Side-chain variants of a minibinder against an L,D-transpeptidase domain protein

The target is an L,D-transpeptidase catalytic domain-containing protein from Hyphomicrobiales, possibly a single domain of it: MKRRLSTLLAAATLVAGLGMTASAEAGNRYFNHASKQWEDESQSPQRRLSPSMRKMSPEFQRRQVRIDTREAPGTIIVDSERKFLYYVEGEGRATRYGVGVGREGFGWAGQMSVGRKAEWPGWTPPKEMIARERANGRIIPPFMEGGPQNPLGAAALYLYRGGRDSIFRIHGTNQPWTIGQNMSSGCIRMMNQDVQHLYGRADRGTKVVVIGPDGAGRERIYREAGIASRGANILDTIFGG

The starting design is a three-helix minibinder of 72 residues: DEEAYQELKKLAKEMLELARLFEENYGTEEAARYFEKFERKMNEMKPLIDYLDKNGKFTPEVFFLYILFIFF

Predicted starting complex, target first:
């Protein structure tokens, strides 16, 4: 029990540092209390991790789509409700990527920009995590170099708001089966091949528009052809497709 | 010790390759098999981590190999 998952999950709070520390301590959300953890024999978490239908949906593969938007070419639109990220290409087209999205993303709906980007970014554990692990007799590295083992994966785009680091990132992952899911962090997570493709196209200063997990304001920002809008009337859904 | 650590490195390398293959084959039956193999290797990794931890050998290098998979 010395290396409880909740403690090590707090280490993944590099996304938010503060809020994620609390989430990470829970490990799997209700799974719980490490207090017993280990999980009881029910093994609910293992069943939830079954890869079949939940972990793999073709809609999260990268593809070209038709999009109606006023956002200029080169803009990134993140739809936290639908778990999609769009890079606006212009001429009514966008590249769509699947994402995993942190549940705390509620507070970062709005406009940001890419303030910094890095390939194979390094990771610095929060000082609170380092201290907590040391108190449990474990020494963790003060810095983890980039690489396939790194939770940030193959690339990161660091989002800024008002000229300041917002602490939110668009980044890769070492856990591609989490794409299309809500995560406990405030990060926007992508498959490595997808974030690498996006990285080559998105420069510092790139506008990023984030639609929160409730989908509010989506209709003013974009519409993808063939996808029913949550705000669309029922007749459009029934007859339009 | 060194033998456990080397086996841990081997498992981690294989697991990373399985994660890559999962991503490359996303949406296919092959991807499901790669994930199943990944899960089995994770189960092999846990006893080695526990052994090293209990023997006071949870070094920064061991943490490096473990963090990859501790947040599932």
């Amino acid at each position: 029990m010395k290396r409880r998952l909740s403690t090590l999950l707090a280490a993944a709070t590099l996304v938010a540092g503060l809020g994620m520390t609390a989430s990470a301590e829970a490990g799997n959300r209700y799974f719980n209390h490490a207090s017993k953890q280990w999980e009881d024999e029910s093994q609910s978490p293992q069943r939830r991790l079954s890869p079949s239908m939940r972990k793999m949906s073709p809609e999260f593969q990268r593809r070209q789509v038709r999009i109606d938007t006023r956002e200029a070419p080169g803009t990134i639109i993140v739809d936290s409700e639908r778990k999609f990220l769009y890079y606006v290409e212009g001429e009514g087209r966008a590249t769509r990527y699947g994402v995993g999205v942190g549940r705390e993303g509620f507070g970062w709906a709005g406009q940001m920009s890419v303030g910094r980007k890095a390939e194979w970014p390094g990771w610095t554990p929060p000082k609170e995590m380092i201290a907590r692990e040391r108190a449990n007799g474990r020494i963790i590295p003060p810095f983890m170099e980039g690489g396939p083992q790194n939770p940030l994966g193959a690339a990161a785009l660091y989002l800024y708001r008002g000229g300041r680091d917002s602490i939110f990132r668009i980044h890769g992952t070492n856990q591609p089966w989490t794409i299309g899911q809500n995560m406990s962090s405030g990060c926007i997570r992508m498959m490595n091949q997808d974030v690498q493709h996006l990285y080559g196209r998105a420069d510092r200063g790139t506008k990023v528009v984030v639609i929160g997990p409730d989908g509010a304001g989506r209709e003013r920002i974009y519409r993808e052809a063939g996808i029913a809008s949550r705000g669309a009337n029922i007749l459009d859904t029934i007859f339009g497709g | 010790d060194e033998e456990a650590y080397q086996e841990l490195k081997k498992l981690a390398k294989e697991m990373l390759e399985l994660a890559r293959l999962f991503e490359e084959n996303y949406g296919t039956e092959e991807a499901a098999r790669y994930f199943e193999k990944f899960e089995r290797k994770m189960n092999e990794m846990k006893p080695l981590i526990d052994y090293l931890d209990k023997n006071g050998k949870f070094t920064p290098e061991v943490f490096f190999l473990y963090i990859l998979f501790i947040f599932f």

The site has two main regions. In one, target M56, S57, Q61, P176, W177 and M191 to Q193 face the binder's first two helices and the loop between them. In the other, target W123, I140, P141, M144 and Q149 mainly face the third helix. Both mix nonpolar side chains with polar groups.

No experiment stands behind the structures or binding outcomes described here; all are computed predictions. Each trial makes one mutation in the parent sequence, meaning the best binder design so far.

Trial 1. Computed against the parent sequence, Y26H is strongly negative for binding. Binder Y26, in the loop after helix 1, lies against target M56, S57, F60, Q61 and M191. Its side chain hydrogen-bonds to the target backbone at K55 and S57, and its own backbone bonds to target Q61. The histidine variant has no reliable bound structure, perhaps because the smaller, more polar ring cannot match tyrosine's packing or reach.

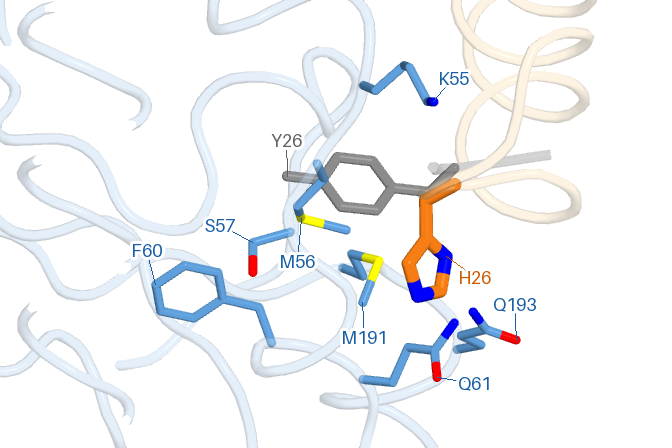
Y26H near target K55, M56, S57, F60, Q61 and M191, with the old side chain gray, the new one orange and target residues blue. In every panel, a dashed line is a polar contact in that particular model; the description keeps to bonds found in a majority of the models.

Trial 2. Against the parent sequence, I49M is predicted to leave binding about unchanged. Neither residue makes a stable target contact from this position in helix 2, which probably explains the tolerance. The binder shifts, bringing its F72 against target S185 and ending the packing of its Y26 with target S57. Isoleucine stays.

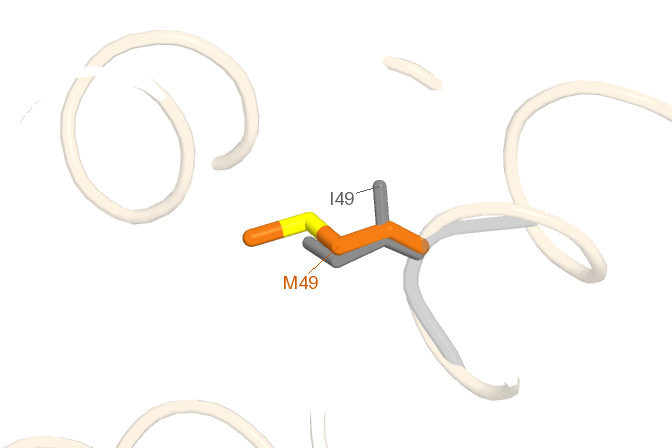
I49M, with the old binder overlaid on the new pose and no target residue near enough to draw.

Trial 3. The F72M variant is predicted to bind the target better. At the binder's C terminus, phenylalanine and methionine both rest against target Q175, but the pose changes and binder A32 gains contact with target M53. A flexible chain may allow a better overall fit than a rigid ring, although the local contact does not establish this. F72M enters the parent sequence.

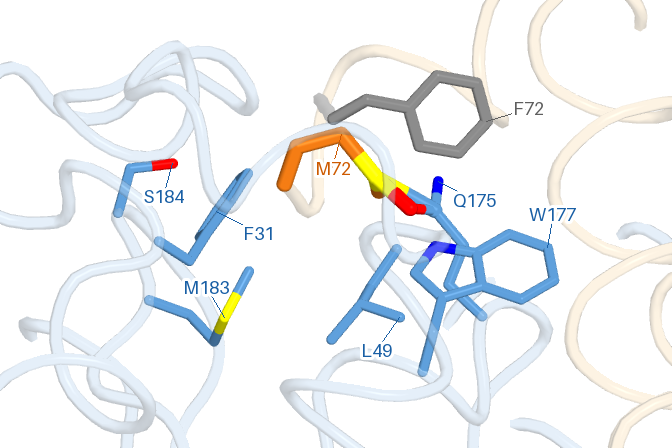
F72M among target F31, L49, Q175, W177, M183 and S184.

Trial 4. For Y26K, the computed outcome is a large loss of binding. In the parent sequence, the tyrosine contacts target M56, Q61 and M191 and hydrogen-bonds to the backbone of target S57. With lysine, the binder cannot be placed with confidence. A likely reason is that lysine removes the broad ring and brings a charge toward the target's methionines.

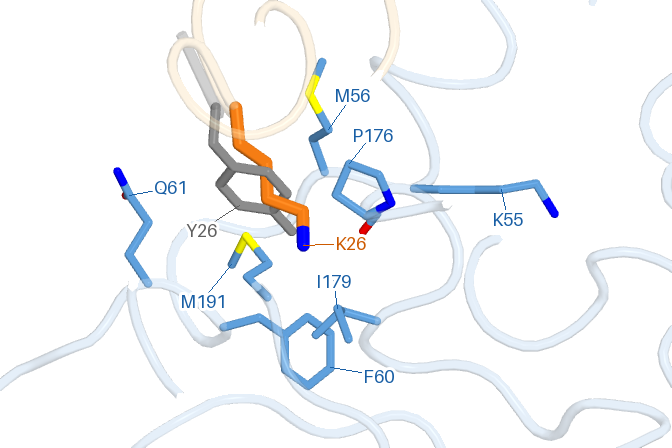
Y26K overlaid on the earlier design's pose, near target M56, F60, Q61 and M191.

Trial 5. Relative to the parent sequence, M72Q is expected to give about as good a binder. Methionine's packing against target Q175 gives way to a hydrogen bond from the binder backbone to the same residue. Since a polar side chain serves equally well, hydrophobicity seems unnecessary here. Methionine is retained.

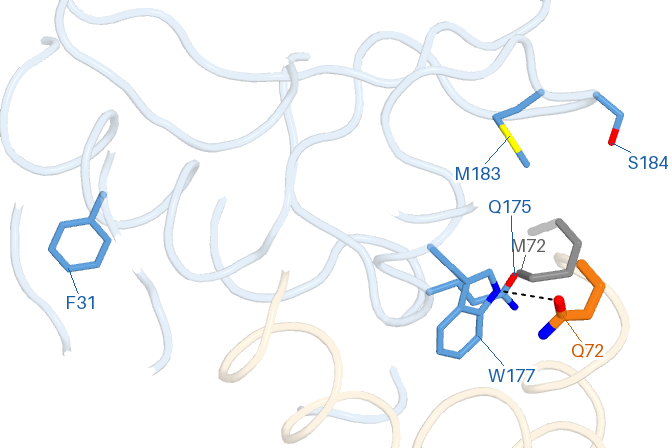
M72Q beside target F31, Q175, W177, M183 and S184.

Trial 6. The F22Y variant is modelled as binding far worse. Binder F22, in helix 1, sits against target M56, P176 and W177, and tyrosine keeps the same partners, so the contacts alone do not explain the loss. One possibility is that the added hydroxyl gives up water in this nonpolar environment without finding a hydrogen bond in return.

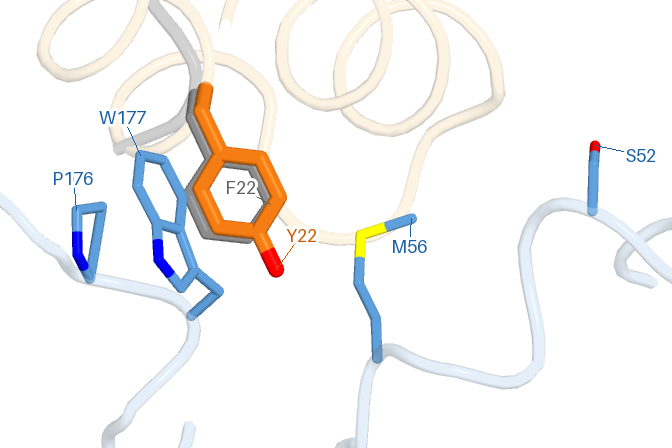
F22Y with target S52, M56, P176 and W177.

Trial 7. Computed against the parent sequence, F69I is positive for binding. This position in helix 3 only grazes target Q175, whether it holds phenylalanine or the smaller, branched isoleucine. The contacts offer no explanation for the gain. F69I is carried forward alongside F72M.

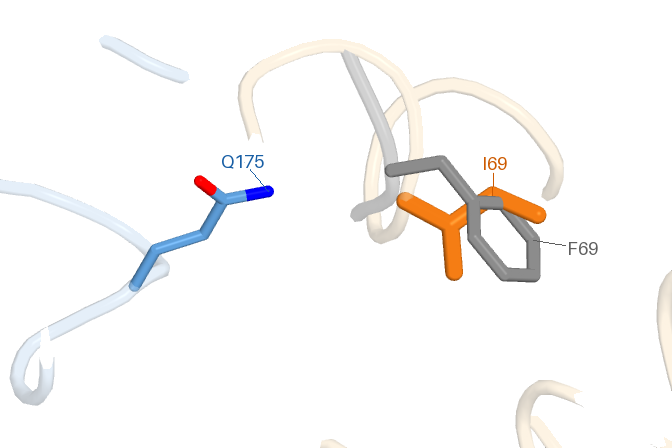
F69I next to target Q175.

Trial 8. F35R is predicted to make a poorer binder than the parent sequence. From helix 2, the phenylalanine contacts target S52 and W177. Arginine keeps only the tryptophan contact, and the binder moves on the target. A charged side chain is plausibly a less suitable cover for this surface than a nonpolar one.

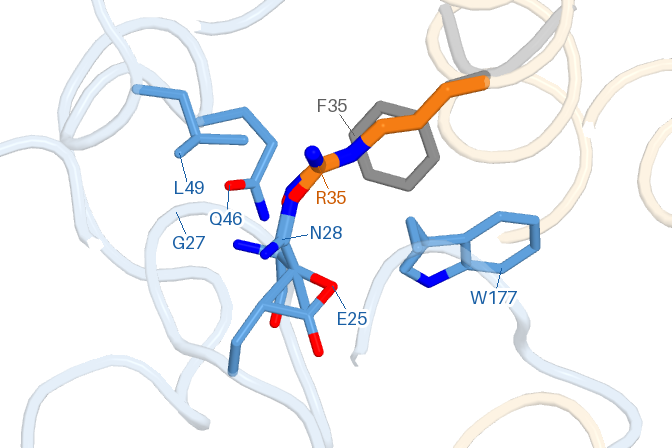
F35R, with the old binder overlaid on the new pose, near target Q46, L49 and W177.

Trial 9. The A19Y variant is expected to bind the target far worse. The alanine's methyl group, on helix 1, fits against target P176 and W177, whereas the tyrosine variant yields no dependable pose. The helix probably approaches the target too closely here to leave room for an aromatic ring.

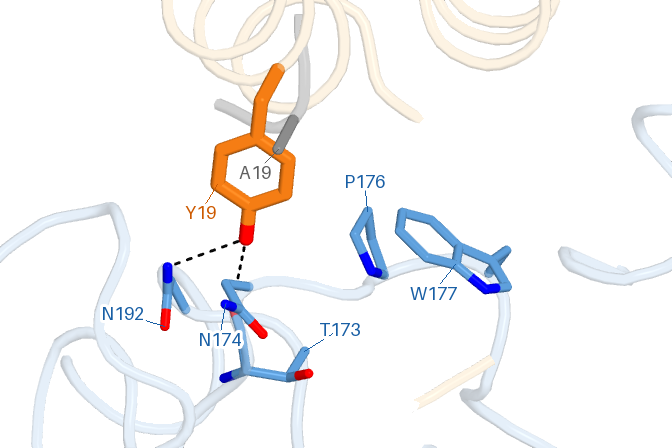
A19Y among target T173, N174, P176, W177 and N192.

Trial 10. The computed effect of E23L on binding is strongly negative. Binder E23, in helix 1, lies along target P176, M191 and N192 and hydrogen-bonds to the target backbone at N192 and Q193. With leucine, the bound arrangement becomes uncertain. A carboxylate can accept hydrogen bonds from backbone amides while a hydrocarbon cannot, which suggests that glutamate helps fix the binder's position.

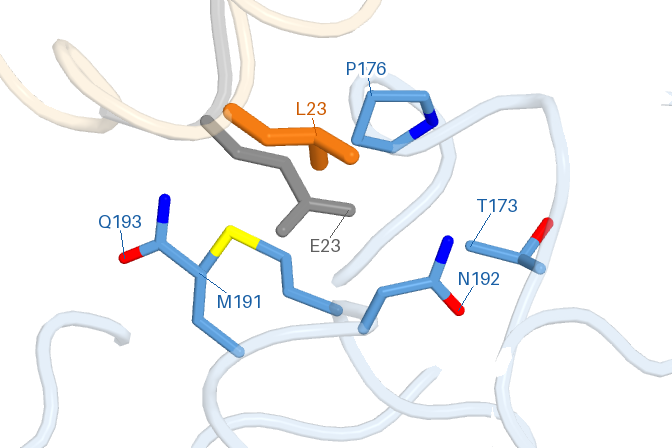
E23L overlaid on the earlier design's pose, with target P176, M191, N192 and Q193.

Trial 11. Against the parent sequence, Y26L is predicted to weaken binding. Leucine preserves the packing with target M56, Q61 and M191 and the bond from the binder backbone to Q61, but loses target F60 and the hydrogen bond to target S57. Elsewhere, binder F63 and F71 gain contacts while binder A31 and F35 lose some. The penalty is milder than for histidine or lysine, suggesting that nonpolar bulk does part of tyrosine's job and the hydroxyl-bearing ring is needed for the rest.

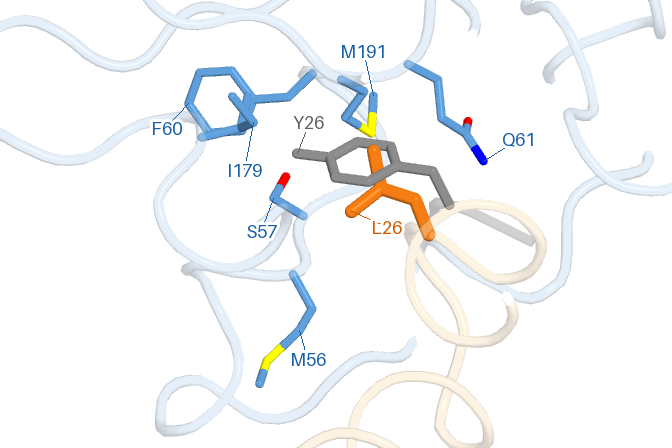
Y26L with target M56, S57, F60, Q61 and M191.

Trial 12. The F63M variant binds the target worse in the prediction. On helix 3, phenylalanine meets target W123, I140 and P141. Methionine keeps the latter two but exchanges the tryptophan for target E133 and R138. Contacts also rearrange elsewhere, with gains at binder F35, E36 and F71 and losses at binder L16, A19 and Y26. An aromatic ring appears to suit this nonpolar patch better than a flexible chain.

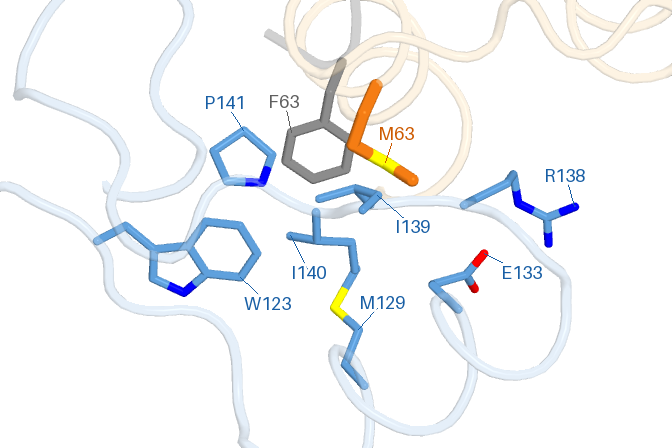
F63M among target W123, M129, E133, R138, I140 and P141.

Trial 13. Computed against the parent sequence, L16Y is negative for binding. The helix 1 leucine touches target P148 and Q149, while tyrosine touches only Q149. The pose shifts, separating binder D53 from target R138 and binder L68 from target Q149. The larger ring may push the binder out of its preferred seat.

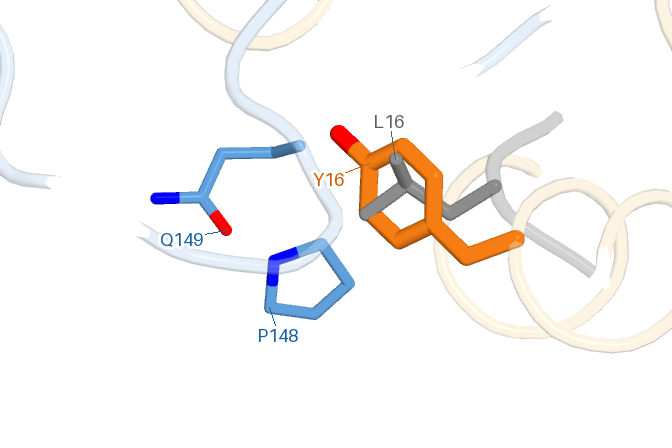
L16Y beside target P148 and Q149.

Trial 14. Y26R is predicted to leave a much poorer binder. Tyrosine supplies packing against target M56, F60, Q61 and M191 and hydrogen bonds to target S57 and Q61, but no trustworthy complex emerges with arginine. Although arginine has a flat end that donates hydrogen bonds, its charge, like lysine's, probably suits these largely nonpolar surroundings poorly.

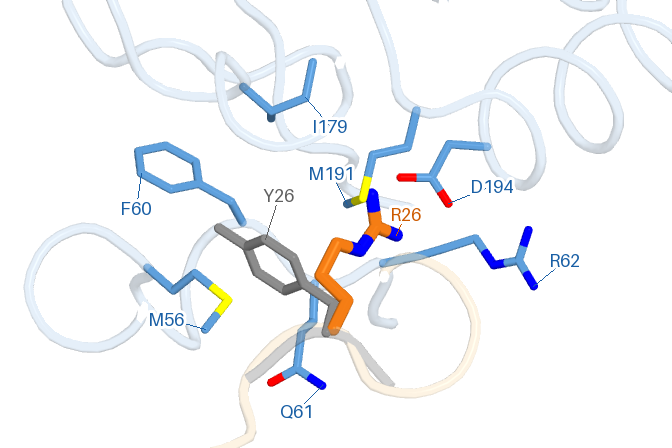
Y26R overlaid on the earlier design's pose, near target M56, F60, Q61, R62 and M191.

Trial 15. The F38A variant is expected to bind about as well as the parent sequence. Alanine still touches target W177 from helix 2, as phenylalanine does, and binder M15 and M42 now reach that tryptophan too. These contacts may offset the missing ring and the loss of packing by binder D53 with target R138 and binder F63 with target W123. The mutation is not kept.

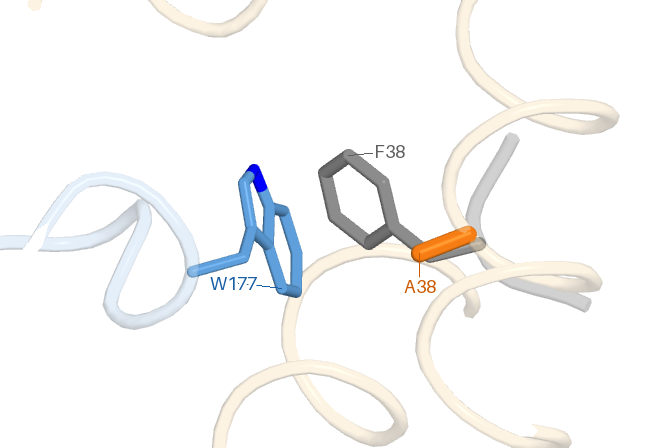
F38A next to target W177.

Trial 16. For F64K, the computed outcome is a gain in binding. Lysine retains phenylalanine's contacts from helix 3 to target P141 and M144, and neighbouring binder F63 now also reaches M144. Lysine's methylene groups may provide enough packing while leaving more room for that ring, with the charged tip free to face water. No new salt bridge appears. F64K joins the parent sequence.

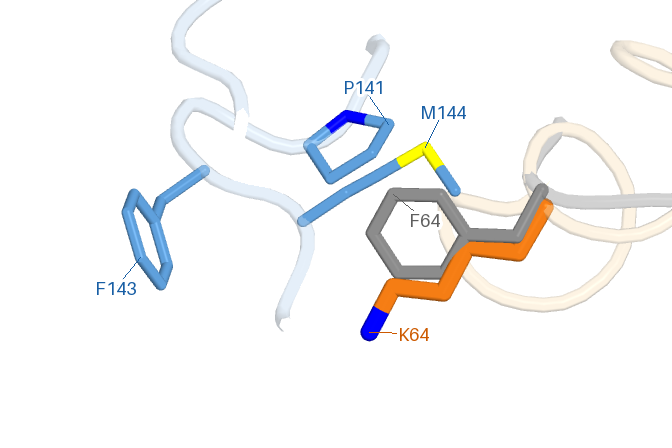
F64K, with the old binder overlaid on the new pose, beside target P141, F143 and M144.

Trial 17. Against the parent sequence, M72I is predicted to make little difference to binding. Methionine by now only brushes target Q175, whereas isoleucine, in an altered pose, meets target W38, W123, M129 and P151. Meanwhile binder A31 loses target M56, and binder F63 loses target M144. The gains and losses may cancel, and methionine stays.

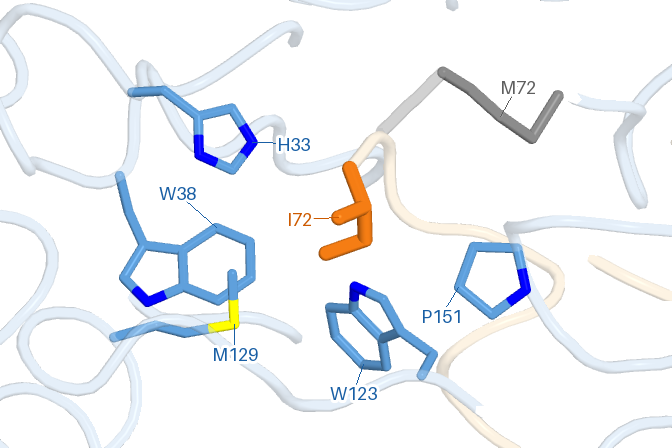
M72I, with the old binder overlaid on the new pose, among target W38, W123, M129 and P151.

Trial 18. The F35L variant is modelled as binding about the same. Leucine keeps phenylalanine's contact with target W177 but not those with target L49 and M53. The backbone of binder K64 gains a hydrogen bond to target Q149, while binder F63 loses target M144. Since arginine also touches W177 yet fares worse than phenylalanine, nonpolar character seems to matter more here than aromaticity. The parent sequence is unchanged.

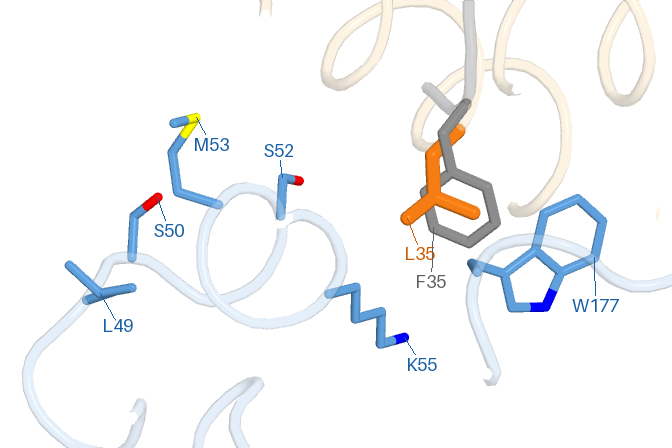
F35L with target L49, S52, M53 and W177.

The best design carries F64K, F69I and F72M, and is predicted to bind far better than the start, with a confidently modelled interface. Its sequence is: DEEAYQELKKLAKEMLELARLFEENYGTEEAARYFEKFERKMNEMKPLIDYLDKNGKFTPEVFKLYILIIFM

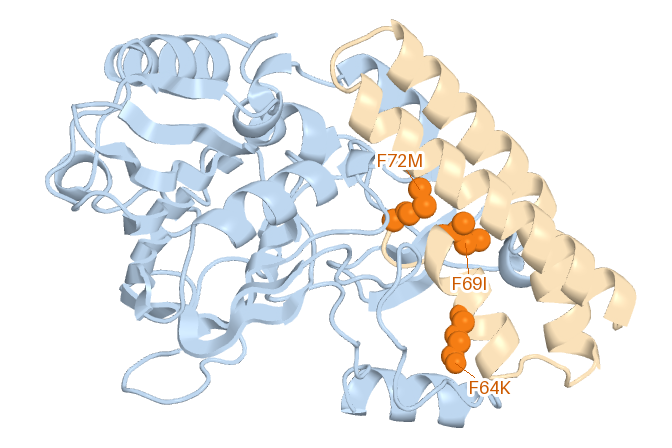
The final complex, with the target pale blue, the binder pale orange and the side chains changed by F64K, F69I and F72M as orange spheres.

For this target, the predictions favor a closely fitted cluster at the end of binder helix 1 and the following loop. Position 19 should stay small and position 22 should keep phenylalanine, both facing target P176 and W177. Glutamate at 23 bonds to the target backbone at N192 and Q193. Tyrosine at 26 combines packing against target M56, F60 and M191 with a hydrogen bond to target S57, and none of its tested replacements matches it.

Around this cluster, the predictions favor leucine at binder position 16, a nonpolar residue at 35 against target W177, and an aromatic ring at 63 against target W123, I140 and P141. Phenylalanine is dispensable at binder position 38, and is better replaced by lysine at 64, isoleucine at 69 and methionine at 72, where glutamine and isoleucine do about as well. The binder changes predicted to cost affinity, and so to be avoided, are tyrosine at 16, 19 or 22, a hydrocarbon side chain at 23, positive charge at 26 or 35, and replacement of the six-membered ring at 26 or 63.